The target is a DUF2442 domain-containing protein from Chloroflexota, possibly just one domain of it.

Target sequence: MNWYPIPYPASAYTFPSEALIHKVRFDDQYIHLDLTDGRILSIPLSWIPTLHNAAPAERQQFTISRDRKALIWDPDVCSINDELFIDDYLCNRAR

Starting nanobody, numbered sequentially along the chain: EVQLVESGGGLVQPGGSLRLSCTTSTSISSLHLMGWYRQAPGKQRELVASIFNSGSTSYADSMKGRFTISRDNARNTVFLEMNNLTTEDTAVYYCNALRKDEYGQGKNYWGQGTQVTVSS

Co-folded model of the target and the binder:
């Protein structure tokens, strides 16, 4: 097997910076988070039992935290009692 | 600021019907979604029905096709038609509206609630 050098130095690449929530969208299988650094983070709803088992209208009842790193559902407003931190999904976690 | 005013609650016998109305102070088309919640004594508030700006509707499973949400955009009014009522439907019914800003941040607005009592 031949080895070939990568044609660009590391400095030619763009790497992630601080990612904040810009916009939130749902479909029937995923929550999609448009991030400020240009990435889109898509998380299966099946990974998040509070969202997976909730009605679509209840999923919409989140607020975005002041630092824009989390979605917050308030159980006084809707049936969902949960928070979704984007940093938990941007790296691998032992669970 | 969005103001919501419910009407149409009252006392009804089992098997009866009621129509709840919710009038908004702003155009319904500017709201992301509207819906009806209910809260019975000693229970948590629960979603009954919702209608998105698109016109798409959804219902809680426990309503079993007995409830219908609809809207009249010209009158800024959302309706809940409730049929085949049972004593388990006794609750305060709240109108809800969700407005979202350009970044997706939501703000909820609630009506004062209207009492529905199903009793013989």
């Amino acid at each position: 097997m031949n080895w070939y050098p990568i044609p660009y130095p590391a400095s030619a690449y763009t790497f992630p910076s601080e990612a904040l929530i810009h916009k939130v969208r749902f479909d029937d299988q995923y929550i999609h988070l448009d991030l400020t650094d240009g990435r889109i983070l898509s998380i299966p709803l099946s990974w998040i039992p509070t969202l997976h088992n909730a009605a679509p209208a209840e999923r919409q009842q989140f607020t975005i935290s002041r630092d824009r790193k989390a979605l917050i559902w308030d159980p006084d407003v809707c049936s969902i009692n949960d928070e979704l931190f984007i940093d938990d999904y941007l790296c691998n976690r032992a669970r | 600021e969005v103001q919501l005013v419910e009407s149409g609650g009252g006392l009804v016998q089992p098997g009866g019907s009621l129509r709840l109305s919710c009038t908004t102070s702003t155009s319904i088309s500017s709201l992301h979604l509207m819906g009806w919640y209910r809260q019975a004594p000693g229970k948590q508030r629960e979603l009954v029905a919702s209608i998105f700006n698109s016109g798409s509707t959804s219902y809680a499973d426990s309503m079993k096709g007995r409830f219908t949400i609809s809207r009249d955009n010209a009158r800024n009014t959302v309706f809940l038609e409730m049929n085949n009522l049972t004593t388990e439907d006794t609750a305060v019914y709240y109108c809800n509206a969700l407005r979202k800003d350009e970044y997706g941040q939501g703000k909820n607005y609630w009506g004062q609630g209207t009492q529905v009592t199903v009793s013989s």

Every structure and binding verdict here comes from computation, and none has been checked at the bench.

## Round 1: Y103F

The binder's Y103, in CDR3, rests against H22 on a target strand. Would Y103F hurt how the nanobody sticks?

No, the prediction shows no real effect, and the starting design remains the reference. The variant's pose is too uncertain to read contacts from, but the hydroxyl seems to add little.

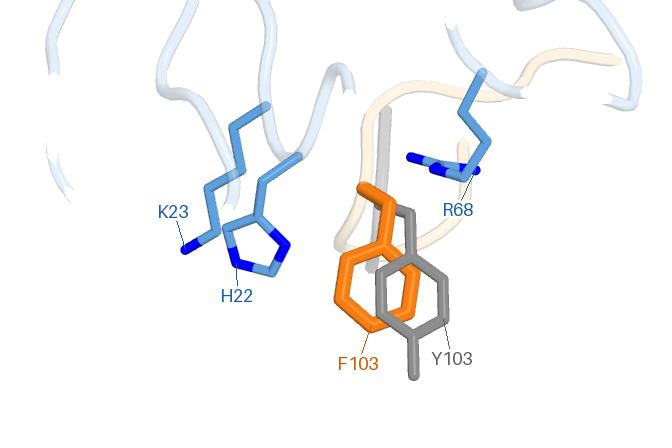
Y103F beside target H22, K23 and R68, with the old side chain in gray, the new one in orange and target residues in blue. Only one of the repeated predictions is pictured each time, with dashes for its possible hydrogen bonds; the text counts only contacts that most of the models share.

## Round 2: G106L

G106, also in CDR3, only grazes the target's F62 and T63. Is the G106L variant worse at binding than the reference?

Yes, it is predicted to be worse. No reliable pose emerges, though the loop may need glycine's small size or flexibility here.

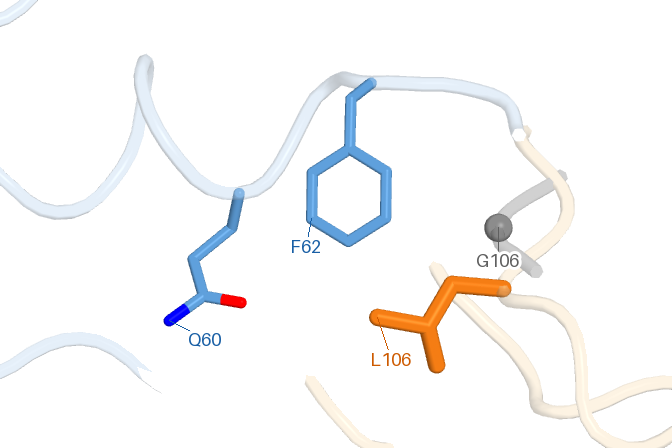
G106L with target Q60 and F62.

## Round 3: L33F

In CDR1, L33 lies against A57 and Q60 on a target helix. Would the nanobody bind better or worse after L33F?

Worse, the model suggests. The placement is uncertain, but a plausible guess is that the ring is too bulky this close to the helix.

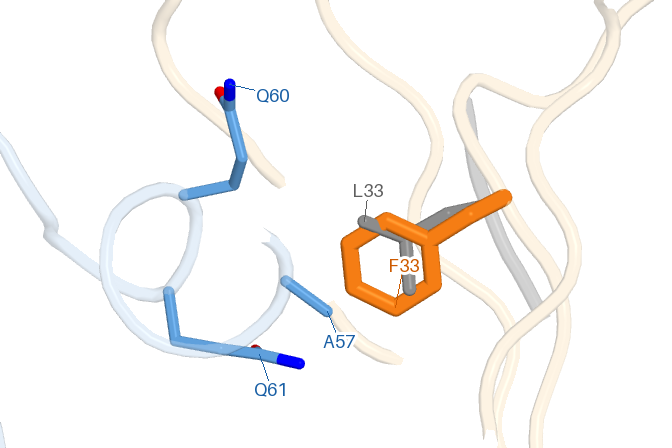
L33F with target A57, Q60 and Q61.

## Round 4: F52V

F52, in CDR2, covers the target's P56, A57 and Q60. Would F52V count as an affinity-maturing mutation?

No, it erodes predicted affinity. With no dependable pose, the cause is unclear. Valine offers less surface, which may matter with the rest of the binder as it stands.

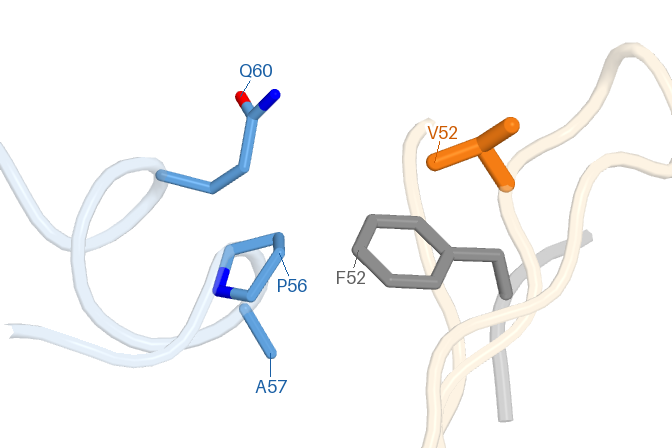
F52V with target P56, A57 and Q60.

## Round 5: S50T and Y103P

The binder's S50, in CDR2, brushes target A57, while Y103 leans on target H22. Where does S50T plus Y103P belong: stronger binder, weaker binder or no change?

Weaker binder, by prediction, and without a trustworthy pose. Proline removes the aromatic ring and constrains the backbone, but either mutation could be responsible.

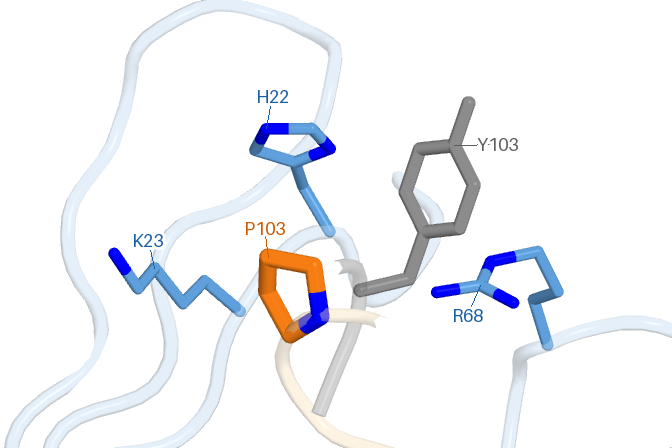
Y103P, laid onto the earlier design's pose, with target H22, K23 and R68.

## Round 6: K100L

K100, in CDR3, hydrogen-bonds to both the side chain and the backbone of target Q60. Would K100L hurt binding?

No, it is actually predicted to help, and this variant becomes the reference. L100 packs against Q60 and the pose shifts. The binder's G106 now makes a backbone-to-backbone hydrogen bond with Q60, and its Q105 reaches target F62. Meanwhile, binder L33 lets go of Q60, F52 of A57, and R45 of the D76 backbone. Leucine probably lets CDR3 settle better, without a charge to bury.

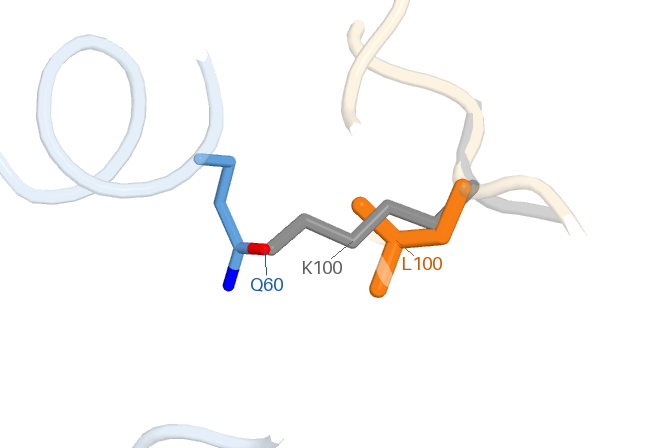
K100L with target Q60, the old binder laid onto the new pose.

## Round 7: H32Y

In this pose, H32 in CDR1 hardly reaches target Q60. Does the H32Y variant bind worse than the reference?

No, it is predicted to bind better, and H32Y is carried forward. Y32 both packs against Q60 and hydrogen-bonds to it, so the longer aromatic side chain likely closes a gap.

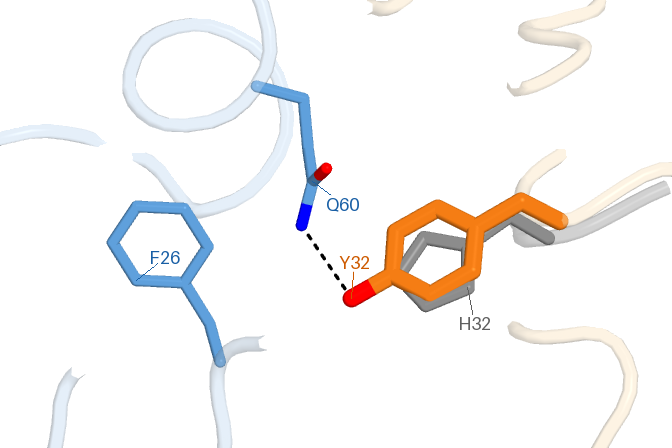
H32Y with target F26 and Q60.

## Round 8: E102R

E102, in CDR3, sits at the edge of contact with target K23. Would the nanobody hold on better or worse after E102R?

Far worse, according to the prediction. There is no reliable pose to inspect, but turning a negative charge positive beside a lysine could replace attraction with repulsion.

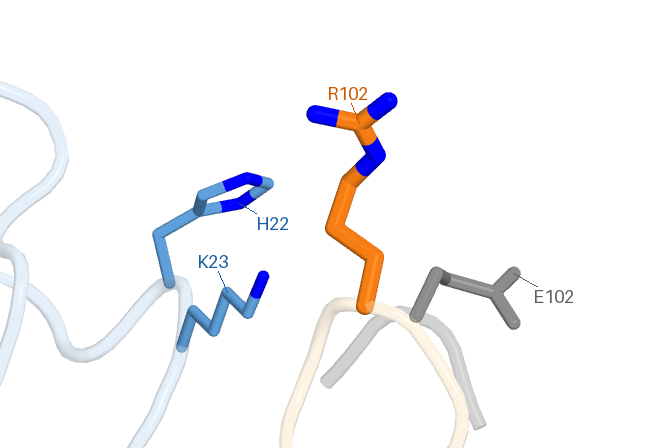
E102R, laid onto the earlier design's pose, with target H22 and K23.

## Round 9: L33I and G104L

The binder's L33 now rests on target A57, and G104 in CDR3 skims K23, V24, Q60 and F62. Would L33I with G104L mature affinity?

No, predicted affinity falls sharply. I33 touches A57 and Q60, and L104 lies against K23 and R25. The pose shifts and picks up other contacts, but Y32 loses its hydrogen bond to Q60 and L100 its packing there. Bulk at 104 may displace CDR3, although the two mutations cannot be separated.

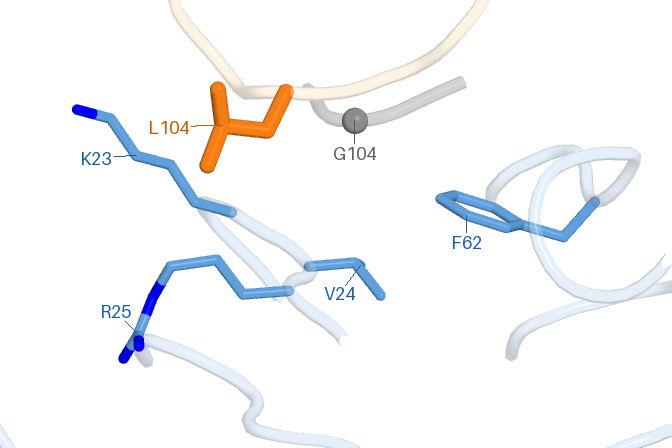
G104L with target K23, V24, R25 and F62.

## Round 10: L98F

L98, in CDR3, sits against target A57 and Q60. Does L98F give a stronger binder, a weaker one or no change?

A much weaker one, in the model. F98 keeps both contacts and adds Q61, while the binder's F52 comes off target P56. The contacts hardly explain so large a drop, though the ring may crowd the helix.

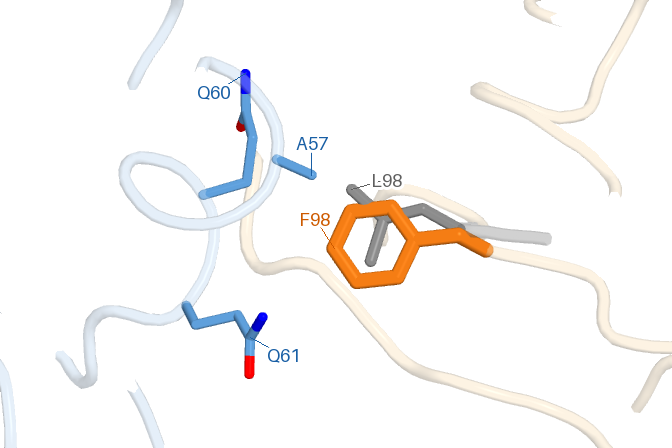
L98F with target A57, Q60 and Q61.

## Round 11: L33A

The binder's L33 still packs against target A57. Would L33A hurt the nanobody's hold?

No, it is expected to help, and this becomes the new reference. A33 makes no steady contact itself. However, binder F52 regains A57, Q105 packs against target I64, and L98 trades Q60 for Q61. A small residue seems to let its neighbours settle, which also fits the earlier setback with phenylalanine.

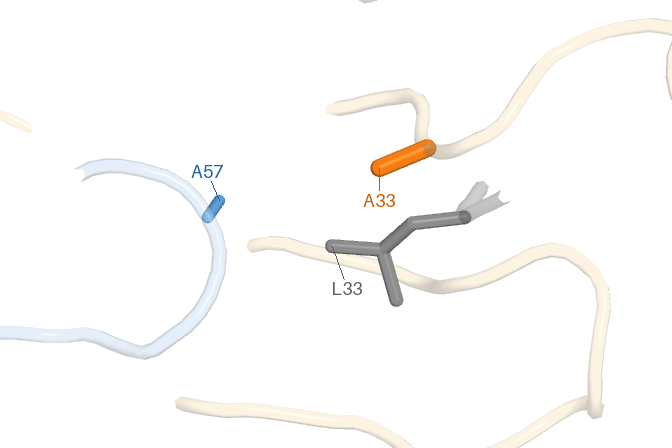
L33A with target A57.

## Round 12: G104D

The binder's G104 lies lightly against target K23, V24, Q60 and F62. Is the G104D variant a worse binder than the reference?

Yes, the computed binding is worse. D104 gains a backbone hydrogen bond to Q60, but binder Y103 loses its backbone pairing with V24, and L98 leaves A57. Both substitutions tried here come with lost contacts elsewhere, suggesting that the loop's shape depends on glycine.

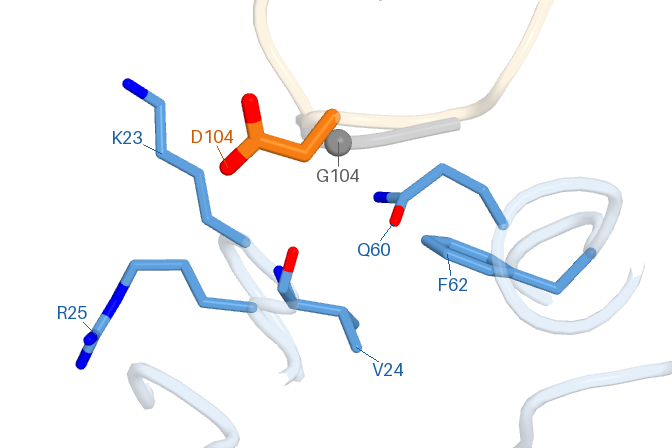
G104D with target K23, V24, R25, Q60 and F62.

## Round 13: F52V and Y103F

The binder's F52 now touches target P56 and A57. Its Y103 packs against H22 and I64 and pairs backbones with V24. With both F52V and Y103F in place, would the nanobody bind better or worse?

Better, the model says, and both join the reference. V52 keeps A57, and F103 keeps H22 and the V24 pairing. Binder Y37 gains a hydrogen bond to target E58, and S58 meets target A55.

In the starting design, F52V was predicted to hurt and Y103F to change little. Perhaps the altered pose now suits a smaller residue at 52, but neither mutation can be given the credit alone.

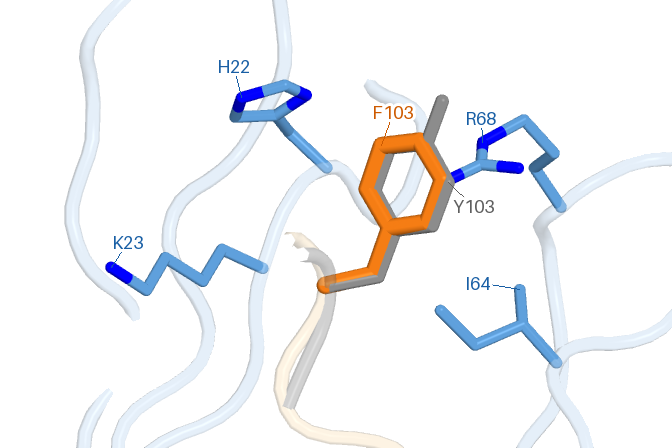
Y103F with target H22, K23, I64 and R68.

## Round 14: A33V and L98P

The binder's A33 just brushes target A57, while L98 packs against A57 and Q61. Is A33V with L98P an affinity-maturing step?

No, it erodes predicted affinity severely. V33 contacts P56, A57 and Q60, and P98 contacts Q60. The pose shifts, taking binder Y32 from Q60 to target F26, D27 and D28, and L100 loses Q60 too. Added bulk at 33, a constrained backbone at 98, or both may unseat the binder.

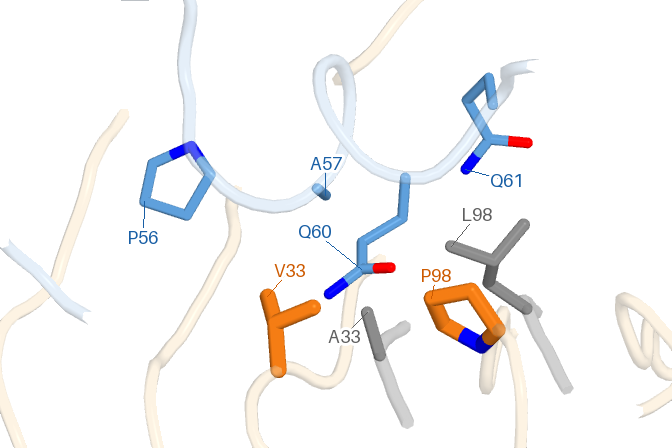
L98P and A33V with target P56, A57, Q60 and Q61.

## Round 15: A33T and S58D

The binder's A33 is only just within reach of target A57, and S58 in CDR2 rests on A55. Which bin fits A33T plus S58D: stronger, weaker or unchanged?

Weaker, as modelled. T33 packs against A57, D58 stays on A55, and V52 gains P56, but binder Y37 loses its hydrogen bond to target E58. Either the bulk at 33 or a new negative charge near that glutamate might be the cause.

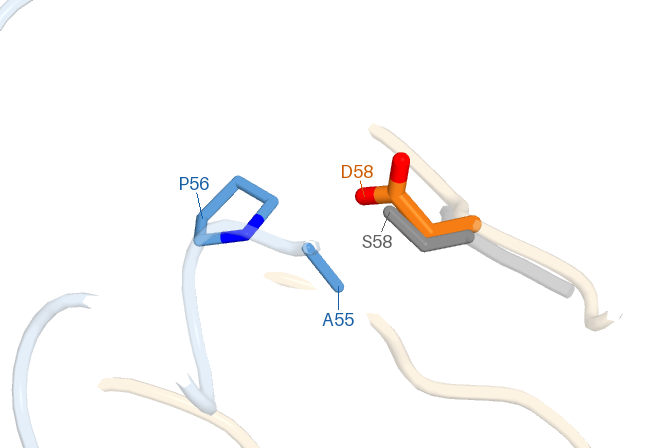
S58D with target A55 and P56.

## Round 16: N108Y

N108, in CDR3, hydrogen-bonds to Q61 in a target loop. Would N108Y hurt binding?

Yes, it is predicted to hurt. Y108 packs against Q61 without the hydrogen bond, and binder Y37 and L98 both lose their hold on that residue. New contacts from Y32 and L98 to Q60 apparently do not compensate. Q61 seems to prefer a compact polar partner here.

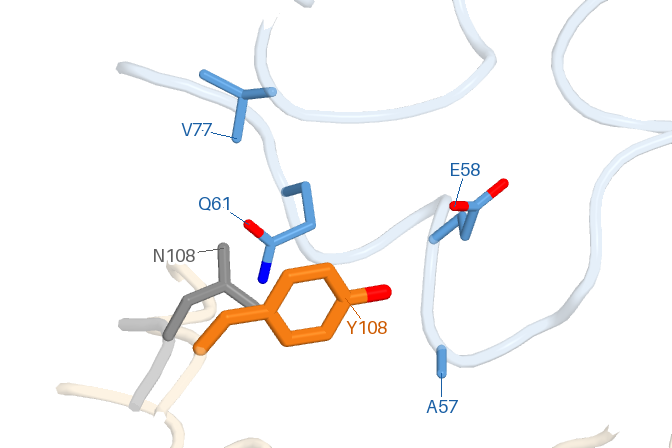
N108Y with target A57, E58, Q61 and V77.

## Round 17: Y32L

The binder's Y32 packs against target Q60. Does the Y32L variant bind worse than the reference?

Yes, worse in the prediction. L32 still packs against Q60, so the contacts do not explain the loss. Since tyrosine also outdid histidine, its reach and broad ring may be what counts.

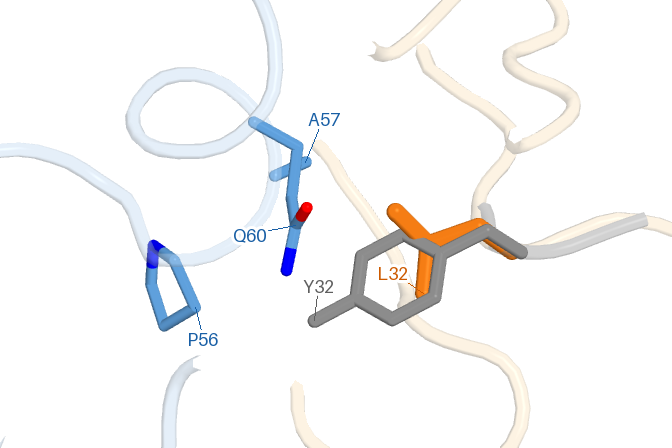
Y32L with target P56, A57 and Q60.

## What this target wants

The best design is the reference from round 13, carrying H32Y, L33A, F52V, K100L and Y103F. Its modelled interface is confident, and it is predicted to bind far better than the starting nanobody.

Final sequence: EVQLVESGGGLVQPGGSLRLSCTTSTSISSLYAMGWYRQAPGKQRELVASIVNSGSTSYADSMKGRFTISRDNARNTVFLEMNNLTTEDTAVYYCNALRLDEFGQGKNYWGQGTQVTVSS

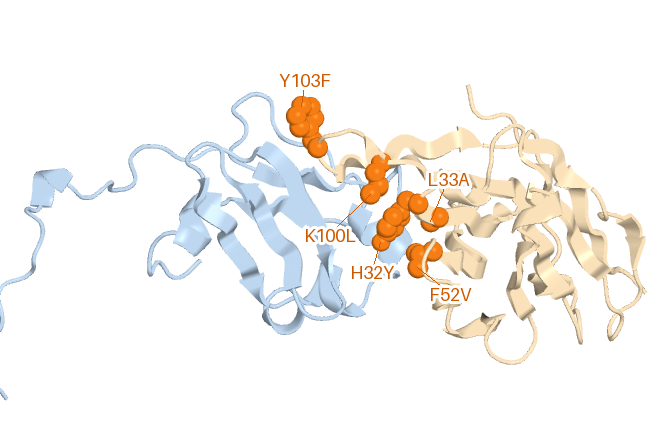
The final complex, with the target in pale blue, the binder in pale orange and the side chains that differ from the start as orange spheres.

The predictions favor a close fit around the target's A57, Q60 and Q61. Q60 takes packing from a tyrosine at binder position 32 and a leucine at 100, plus a backbone hydrogen bond from G106. A57 suits the moderate hydrophobic side chains of V52 and L98, with alanine at 33 leaving room. Q61 gets hydrogen bonds from N108 and the framework's Y37, which also bonds to target E58.

Further along CDR3, an aromatic residue at 103 covers target H22 and pairs backbones with V24, while Q105 lies against F62 and I64. Binder Q44, L47 and S58 add support at target P75, E58 and A55 respectively.

The predictions argue against replacing the binder's glycines at 104 and 106, adding bulk at 33, 98 or 108, or putting a positive charge at 102 beside target K23. Prolines at 98 and 103 also look unpromising, though each was tried only alongside another mutation. Here, a side chain that touches more of the target often seems to cost its neighbours their fit.